# Reading the interface between a nanobody and the ribonuclease P protein

The starting design is a 116-residue nanobody that sets all three of its CDR loops against the protein component of ribonuclease P from Gammaproteobacteria. Every structure and binding effect described here is computed, not measured.

Target sequence: MTEYCFPRHVRLLNAGDYQSVFNDTSSKVFAGEFLLLARKRDDDQTRLGLIVSKKTDKRAVGRNRIKRLVRDSFRHHKIPLSGLDIVFLARHGIKELENADLHNRLDKAWDQLAKKALKPTQNKKRDQSRQK

Starting nanobody, numbered sequentially along the chain: EVQLVESGGGLVQAGGSLGLSCSASGLTDDTLSLGWYRQAPGKQREFVARIFIFGIISYADTVKGRFTISRDNAKNTVYLQMNSLKPEDTAVYYCSSEDVRDKWYWGQGTLVTVSS

Computed backbone of the complex, before any changes:
């Protein structure tokens, strides 16, 4: 079920994919218990990578719950997020959120990320003159 | 709050090696990355290397293959191993920290001089 709803072509697949988002972040949404980072792509594809560590939730079932909720929410927002490689980073406290609360928070965060991605922004980490 | 203290700078001959360390205190769950920047005389500060909290590493093209960044989480210390040093690597090296809200923290810097 989950694999058919989240196919390989919408996933960040390797360390290099994640590294390019962190190294060339064009937009970022801080939502307390999670962080979204996005890199602009040269095409209209959208991909998502998830970082949910044992520090977030020791239990595999808890981490899988978070991943499922994020993937389900993402599936309904791919068109507004067109042209982005996105990393979802779980933070402390996210396991305490009820499913509906996390889902609502994610829906708002995708919208914020899409709006920020439309603005002209340079990645401050690409050029020493833009470091600050 | 967040404090970064560099050590290990000095004078070294071209082709030599030098290790820098940065002791970090006051880091929180908001910390996203630790890294190194450098500033040569008369130039702007430039990125050298960065390690993100989940082990994702990035290097400037000018140091790839010669420099290695690593982190000791138990000691809250980040290291920069610099090999095959060139006179162009002469600079003040700054430890840096970035948090999830785009706030940046800097150390006082340590001078590295590479003689020909």
């Amino acid at each position: 079920m989950t694999e058919y709803c989240f196919p390989r072509h919408v996933r960040l697949l390797n360390a290099g994919d994640y590294q390019s988002v962190f190294n060339d972040t064009s937009s970022k949404v801080f939502a307390g218990e999670f962080l979204l980072l996005a890199r602009k792509r040269d095409d209209d594809q959208t991909r998502l990578g998830l970082i949910v560590s044992k520090k977030t939730d020791k239990r595999a079932v808890g981490r899988n719950r978070i991943k499922r909720l994020v993937r389900d929410s993402f599936r309904h927002h791919k068109i507004p997020l067109s042209g982005l490689d996105i990393v979802f980073l779980a933070r402390h406290g996210i396991k305490e959120l009820e499913n509906a609360d996390l889902h609502n928070r994610l829906d708002k965060a995708w919208d914020q990320l899409a709006k920020k991605a439309l603005k002209p922004t340079q990645n401050k980490k690409r050029d020493q003159s833009r470091q600050k | 709050e967040v404090q970064l203290v560099e050590s290990g700078g000095g004078l070294v001959q071209a082709g030599g090696s030098l290790g820098l360390s940065c002791s970090a205190s006051g880091l929180t769950d908001d910390t996203l990355s630790l890294g190194w920047y450098r500033q040569a005389p008369g130039k702007q500060r430039e990125f050298v290397a960065r390690i993100f909290i989940f082990g994702i590493i990035s290097y400037a093209d000018t140091v790839k293959g010669r420099f290695t960044i690593s982190r000791d989480n138990a000691k809250n210390t980040v290291y920069l191993q610099m090999n095959s040093l060139k006179p162009e690597d002469t600079a003040v090296y700054y430890c840096s920290s970035e948090d999830v809200r785009d706030k940046w923290y800097w150390g006082q810097g340590t001078l590295v001089t590479v003689s020909s």

The binder's CDR2 covers a largely hydrophobic patch. Its F52 and I56 rest on the target's helical F22, I56 also meets target Q19, F54 reaches the target's strand residues I51 and L89, and S58 hydrogen-bonds to target N23. In CDR3, V100 lies against target F30 and L35, and R101 also leans on F30.

Two basic target residues provide polar anchors. K28 forms salt bridges with binder E98 and D102, while R91 pairs with D30 of CDR1 and hydrogen-bonds to the backbone of binder D29. Framework R45 sits near a like charge, target K132.

Each step mutates the template, meaning the best design so far, and is compared with it. Mutations carry forward only when the variant becomes the new template.

## CDR2 and the polar anchors

Step 1 makes F54I+D102S, and the predicted affinity is higher. At binder position 54, the smaller, branched isoleucine keeps target L89 and trades I51 for F22. S102 replaces the salt bridge to target K28 with a hydrogen bond. The pose shifts as well, so the gain cannot be assigned to either mutation. This variant becomes the template.

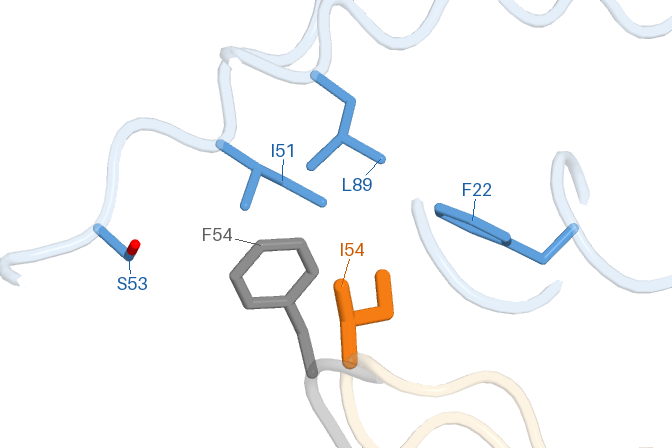
F54I beside target F22, I51, S53 and L89, with the old side chain gray, the new one orange and target residues blue. Throughout, dashed lines are the polar contacts of just the one model drawn; the text counts only contacts that most of the models share.

Step 2, D30N+S58Q, is computed to be about equivalent to the template. N30 holds target R91 by a hydrogen bond in place of a salt bridge, and Q58 lies against target N23 without serine's hydrogen bond. Both partners stay engaged, which may be why little changes. The template stands.

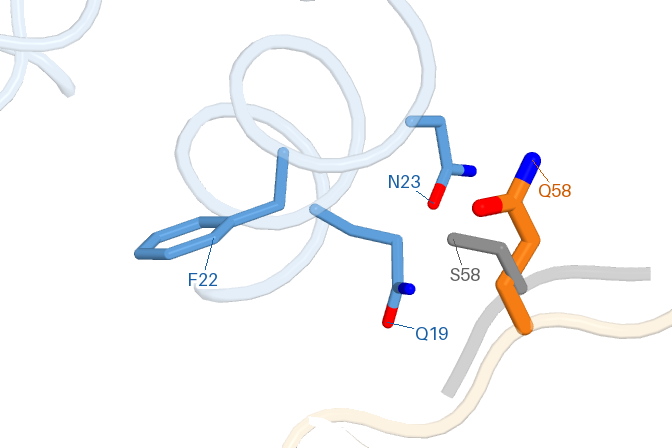
S58Q with target Q19, F22 and N23.

In step 3, the binder bearing D30W+S102Y is predicted to underperform the template badly. Binder D30 and S102 make polar contacts with target R91 and K28, but the variant cannot be placed reliably, so its contacts are unknown. Large rings may crowd one or both sites.

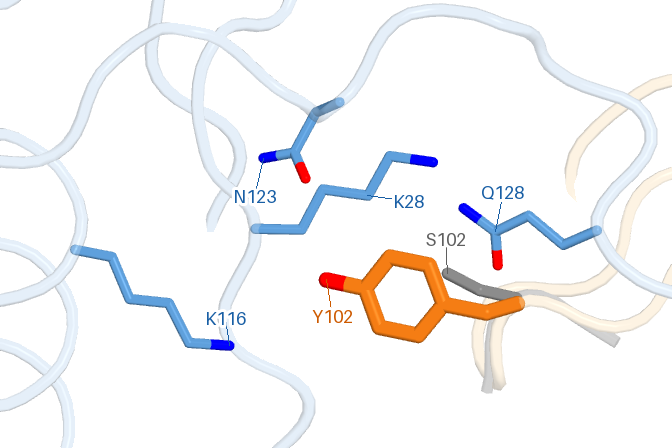
S102Y with target K28, K116, N123 and Q128.

After I54F+S58T in step 4, the expected affinity is lower. The restored phenylalanine touches target L89 but loses F22, and the pose shifts. T58 meets target F22 and N23 but lacks serine's hydrogen bond. This fits a preference for isoleucine at 54, although threonine could share the blame.

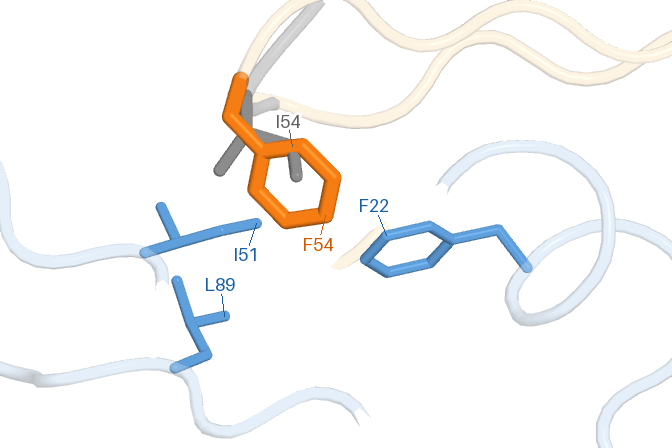
I54F with target F22, I51 and L89.

Step 5 tests D30N alone, and the prediction is about level with the template, which stays. The salt bridge to target R91 again becomes a hydrogen bond, so a neutral polar group of aspartate's shape appears sufficient. Read with step 2, this suggests that S58Q is also roughly neutral here.

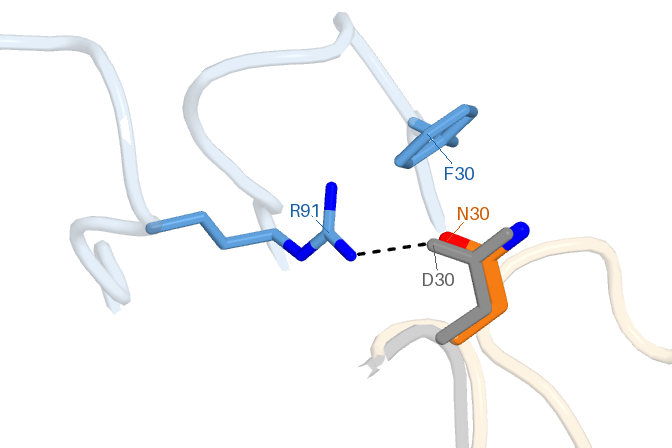
D30N with target F30 and R91.

## The target's strands and the neighbouring helix

The step 6 binder, bearing L32M+S102L, falls far below the template in predicted binding. In the template, L32 contacts target L35 and S102 hydrogen-bonds to target K28; the variant has no dependable binding mode. Leucine's side chain cannot make serine's hydrogen bond, a plausible cost, but methionine's effect cannot be separated from it.

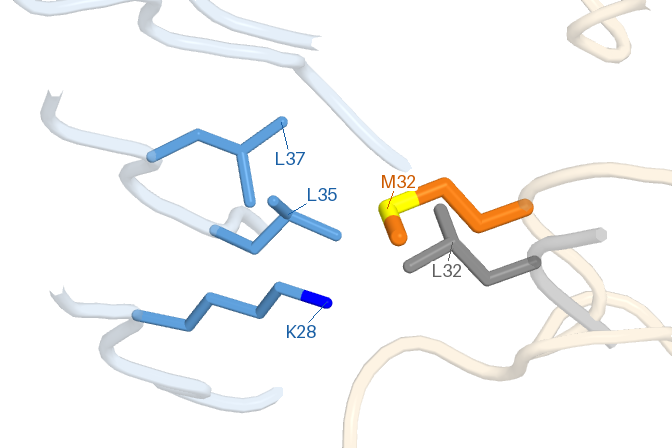
L32M with target K28, L35 and L37.

With F52I+V100I in step 7, the modelled affinity drops steeply. Binder F52 normally rests on target F22, while V100 sits among target F30, L35 and R91. The variant's placement is uncertain. Both mutations preserve hydrophobicity, so shape probably matters, through the lost ring, the extra carbon or both.

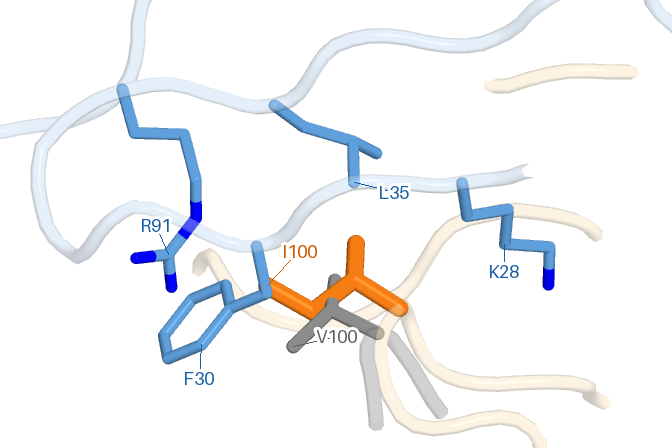
V100I with target K28, F30, L35 and R91.

Step 8, I56V+S102W, is computed to be far worse than the template. Valine shortens a side chain that touches target Q19 and F22, and tryptophan removes the hydroxyl that bonds to target K28. No trustworthy pose emerges. Tyrosine, leucine and tryptophan at 102 all accompany large losses, hinting that bulk is unwelcome, though each comes with a second mutation.

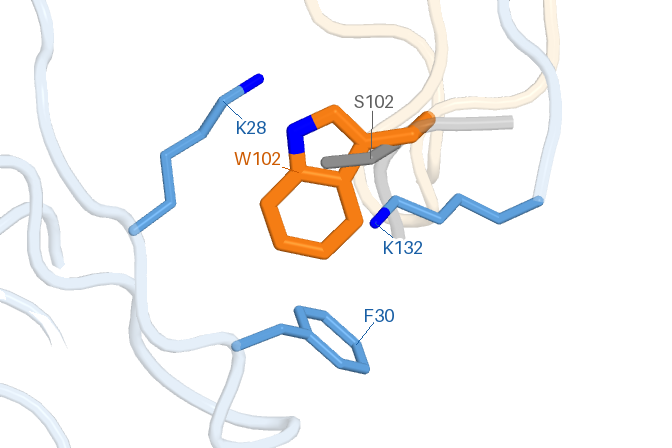
S102W with target K28, F30 and K132.

In step 9, the binder with I57T+V100F is predicted to trail the template by a wide margin. T57 keeps the backbone hydrogen bond to target Q19. F100 retains valine's partners and adds target L89, while binder I54 gains target I51 and binder I56 gains target Y18. However, the backbone of binder D99 loses its hydrogen bond to target K28. The ring may displace CDR3 at a cost that the added contacts do not repay, though T57 could also contribute.

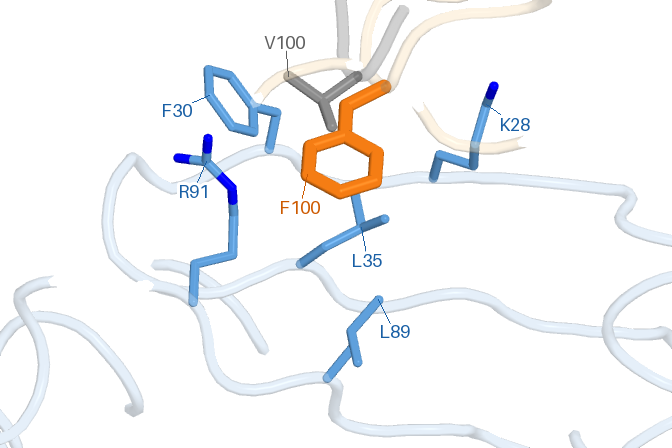
V100F with target K28, F30, L35, L89 and R91.

After L32Y+V100Y in step 10, the predicted affinity is lower. Y32 touches target L35, as leucine does. Y100 behaves like F100, reaching target L89 while the bond from the binder's D99 backbone to target K28 disappears. The repeated pattern suggests that a ring at 100 disturbs the adjacent backbone.

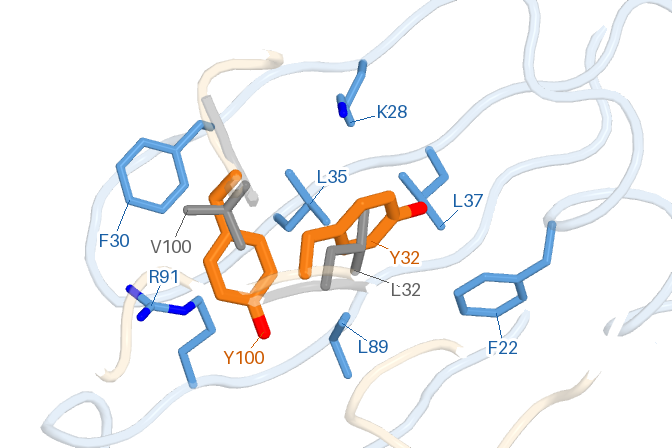
V100Y and L32Y with target F22, K28, F30, L35, L37, L89 and R91.

Step 11, V100W+W104L, comes out far worse than the template in the calculation. Binder W104 only grazes target Q131 and K132, whereas V100 is set among target F30, L35 and R91. The bulk of W100 is therefore the likelier cause, but there is no reliable structure of the variant to confirm it.

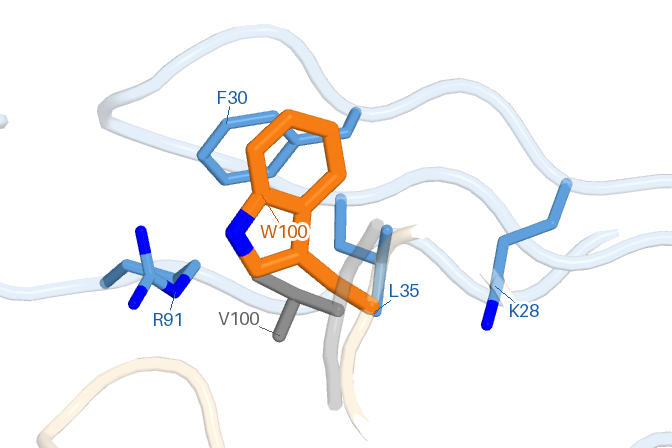
V100W laid onto the template's pose, with target K28, F30, L35 and R91.

## CDR2 along the helix

The step 12 binder, bearing I56L+S58Q, is predicted to outperform the template. L56 keeps isoleucine's partners, target Q19 and F22, and Q58 exchanges serine's hydrogen bond for packing against target N23. Since S58Q looks neutral earlier, leucine's different branching may suit the helix better, although the contacts do not explain the gain. Both mutations enter the template.

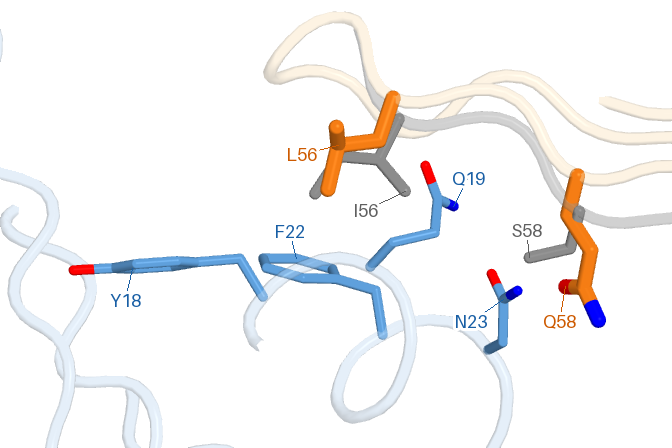
I56L and S58Q with target Y18, Q19, F22 and N23.

Following F52P+E98A in step 13, the expected affinity is much lower. The mutations remove the ring that meets target F22 and the carboxylate that pairs with target K28, and proline may also distort CDR2. The variant finds no convincing position on the target, and either change could be responsible.

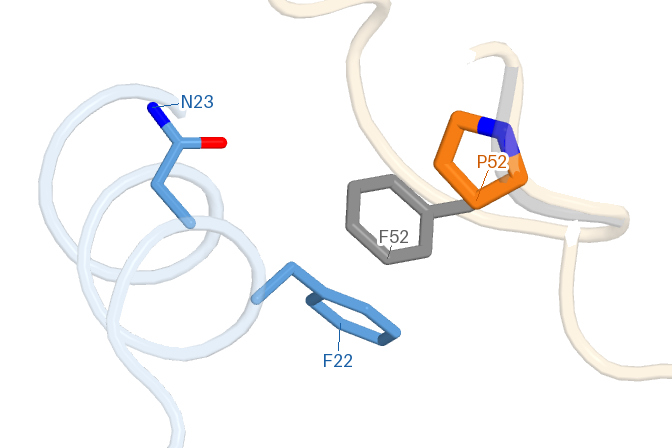
F52P laid onto the template's pose, with target F22 and N23.

## CDR1 and its CDR2 neighbours

Step 14, D30E alone, is computed to be far worse than the template. Aspartate forms a salt bridge with target R91, but with glutamate the binding mode is unresolved. The charge is unchanged and the side chain is just one methylene longer. Given that asparagine is tolerated, geometry seems to matter more than charge here.

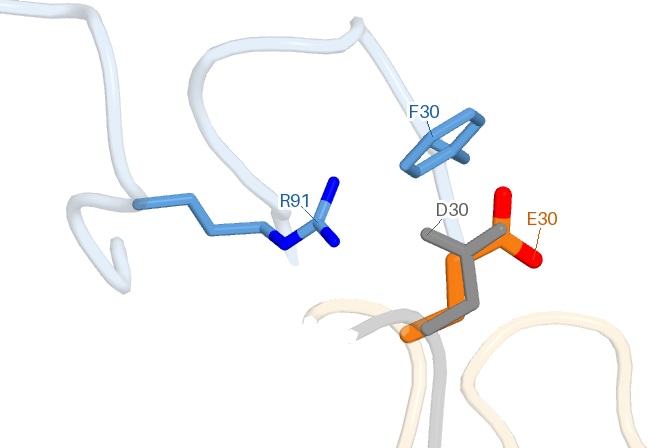
D30E with target F30 and R91.

In step 15, the binder bearing only L32Y surpasses the template in predicted binding. Leucine, in this template, touches target K28. Tyrosine keeps that contact and spreads over target F22, L35 and L37, so its ring probably fills space between the helix and the strands. This also points to V100Y as the liability in step 10, although the template differs. Y32 is carried forward.

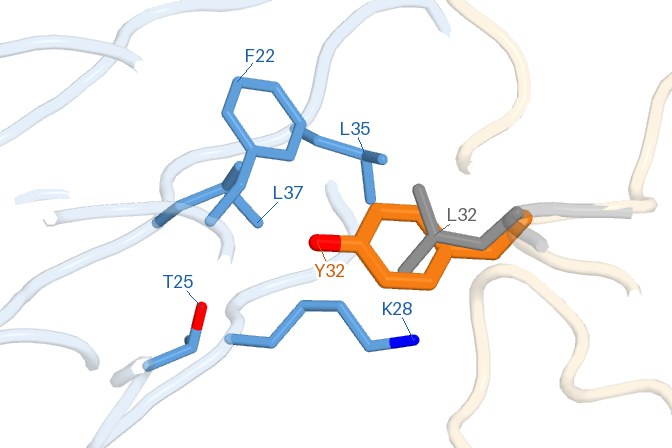
L32Y with target F22, T25, K28, L35 and L37.

After D30I in step 16, the modelled affinity is lower. The salt bridge to target R91 is gone, and isoleucine only brushes target F30 and R91. Unlike asparagine, it has no side-chain hydrogen bond to offer arginine, which likely explains the loss.

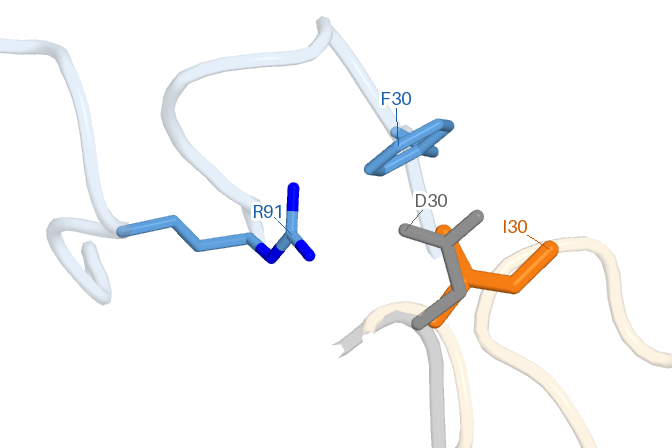
D30I with target F30 and R91.

Step 17, Q58D+R101W, is predicted to be far worse than the template. Binder Q58 by now hydrogen-bonds to the backbone of target N23. The shorter D58 still touches N23 but loses that bond and forms a salt bridge with target R126, while binder R50 takes up a bond to the N23 backbone. W101 lies on target F30, as arginine does. These exchanges do not readily explain so large a drop.

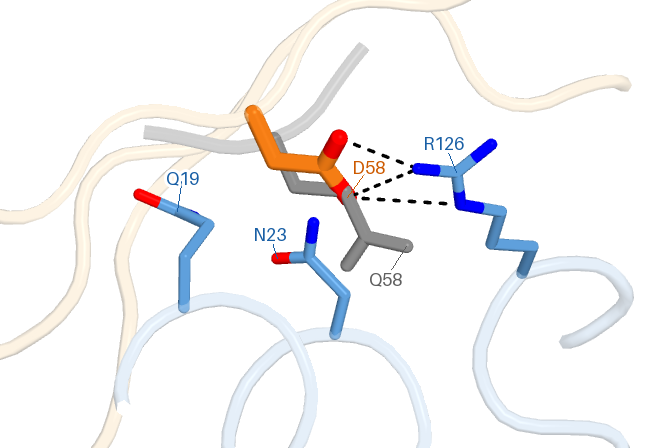
Q58D with target Q19, N23 and R126.

The step 18 binder, bearing Y32V+L56Y, is expected to bind much more weakly than the template. Valine is probably too short for tyrosine's span across target F22, K28, L35 and L37, and Y56 may crowd leucine's place beside target Q19 and F22. The variant's pose is too uncertain to check either idea.

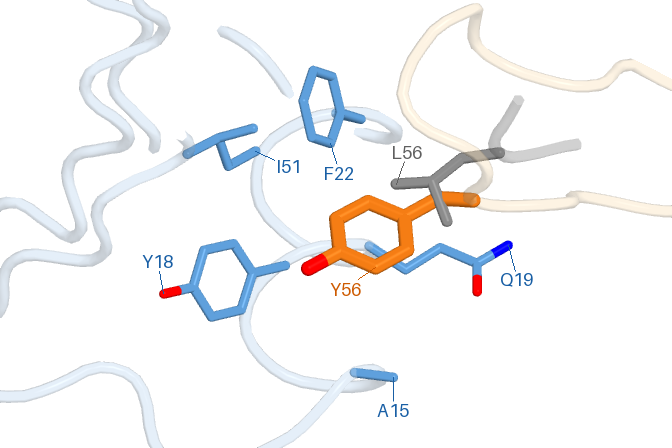
L56Y with target A15, Y18, Q19, F22 and I51.

## The whole interface

The best design is the template from step 15, carrying L32Y+F54I+I56L+S58Q+D102S. It is predicted to bind far better than the starting nanobody, and its interface is modelled with confidence.

Final sequence: EVQLVESGGGLVQAGGSLGLSCSASGLTDDTYSLGWYRQAPGKQREFVARIFIIGLIQYADTVKGRFTISRDNAKNTVYLQMNSLKPEDTAVYYCSSEDVRSKWYWGQGTLVTVSS

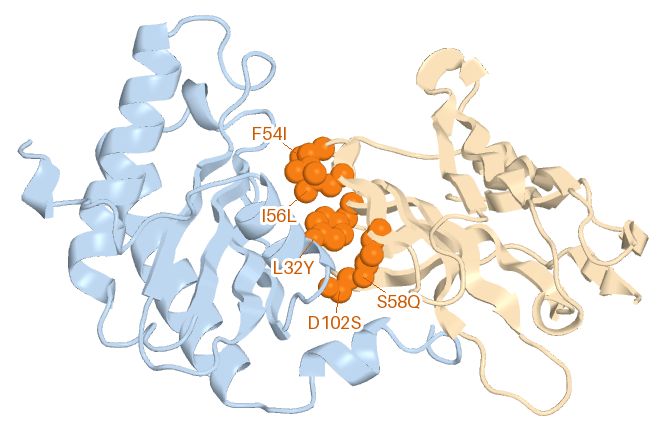
The final complex, with the target pale blue, the binder pale orange and side chains that differ from the start as orange spheres.

The predictions favor a closely fitted hydrophobic surface around target F22 and the nearby strands. Tyrosine at binder position 32 has the most direct support. The evidence for an aromatic F52 and for medium aliphatic side chains at I54 and L56 comes from paired mutations, as does that for a compact V100 against target F30 and L35.

Around that surface, the predictions favor polar partners of suitable length: binder D30, or asparagine, for target R91; an acidic E98, the D99 backbone and a small S102 for target K28; and Q58 for target N23. They argue against glutamate or isoleucine at binder position 30 and, less directly, against enlarging 100, placing bulky groups at 102 or removing the ring at 52. Extra contacts appear to be a poor trade when they cost the backbone hydrogen bond to target K28.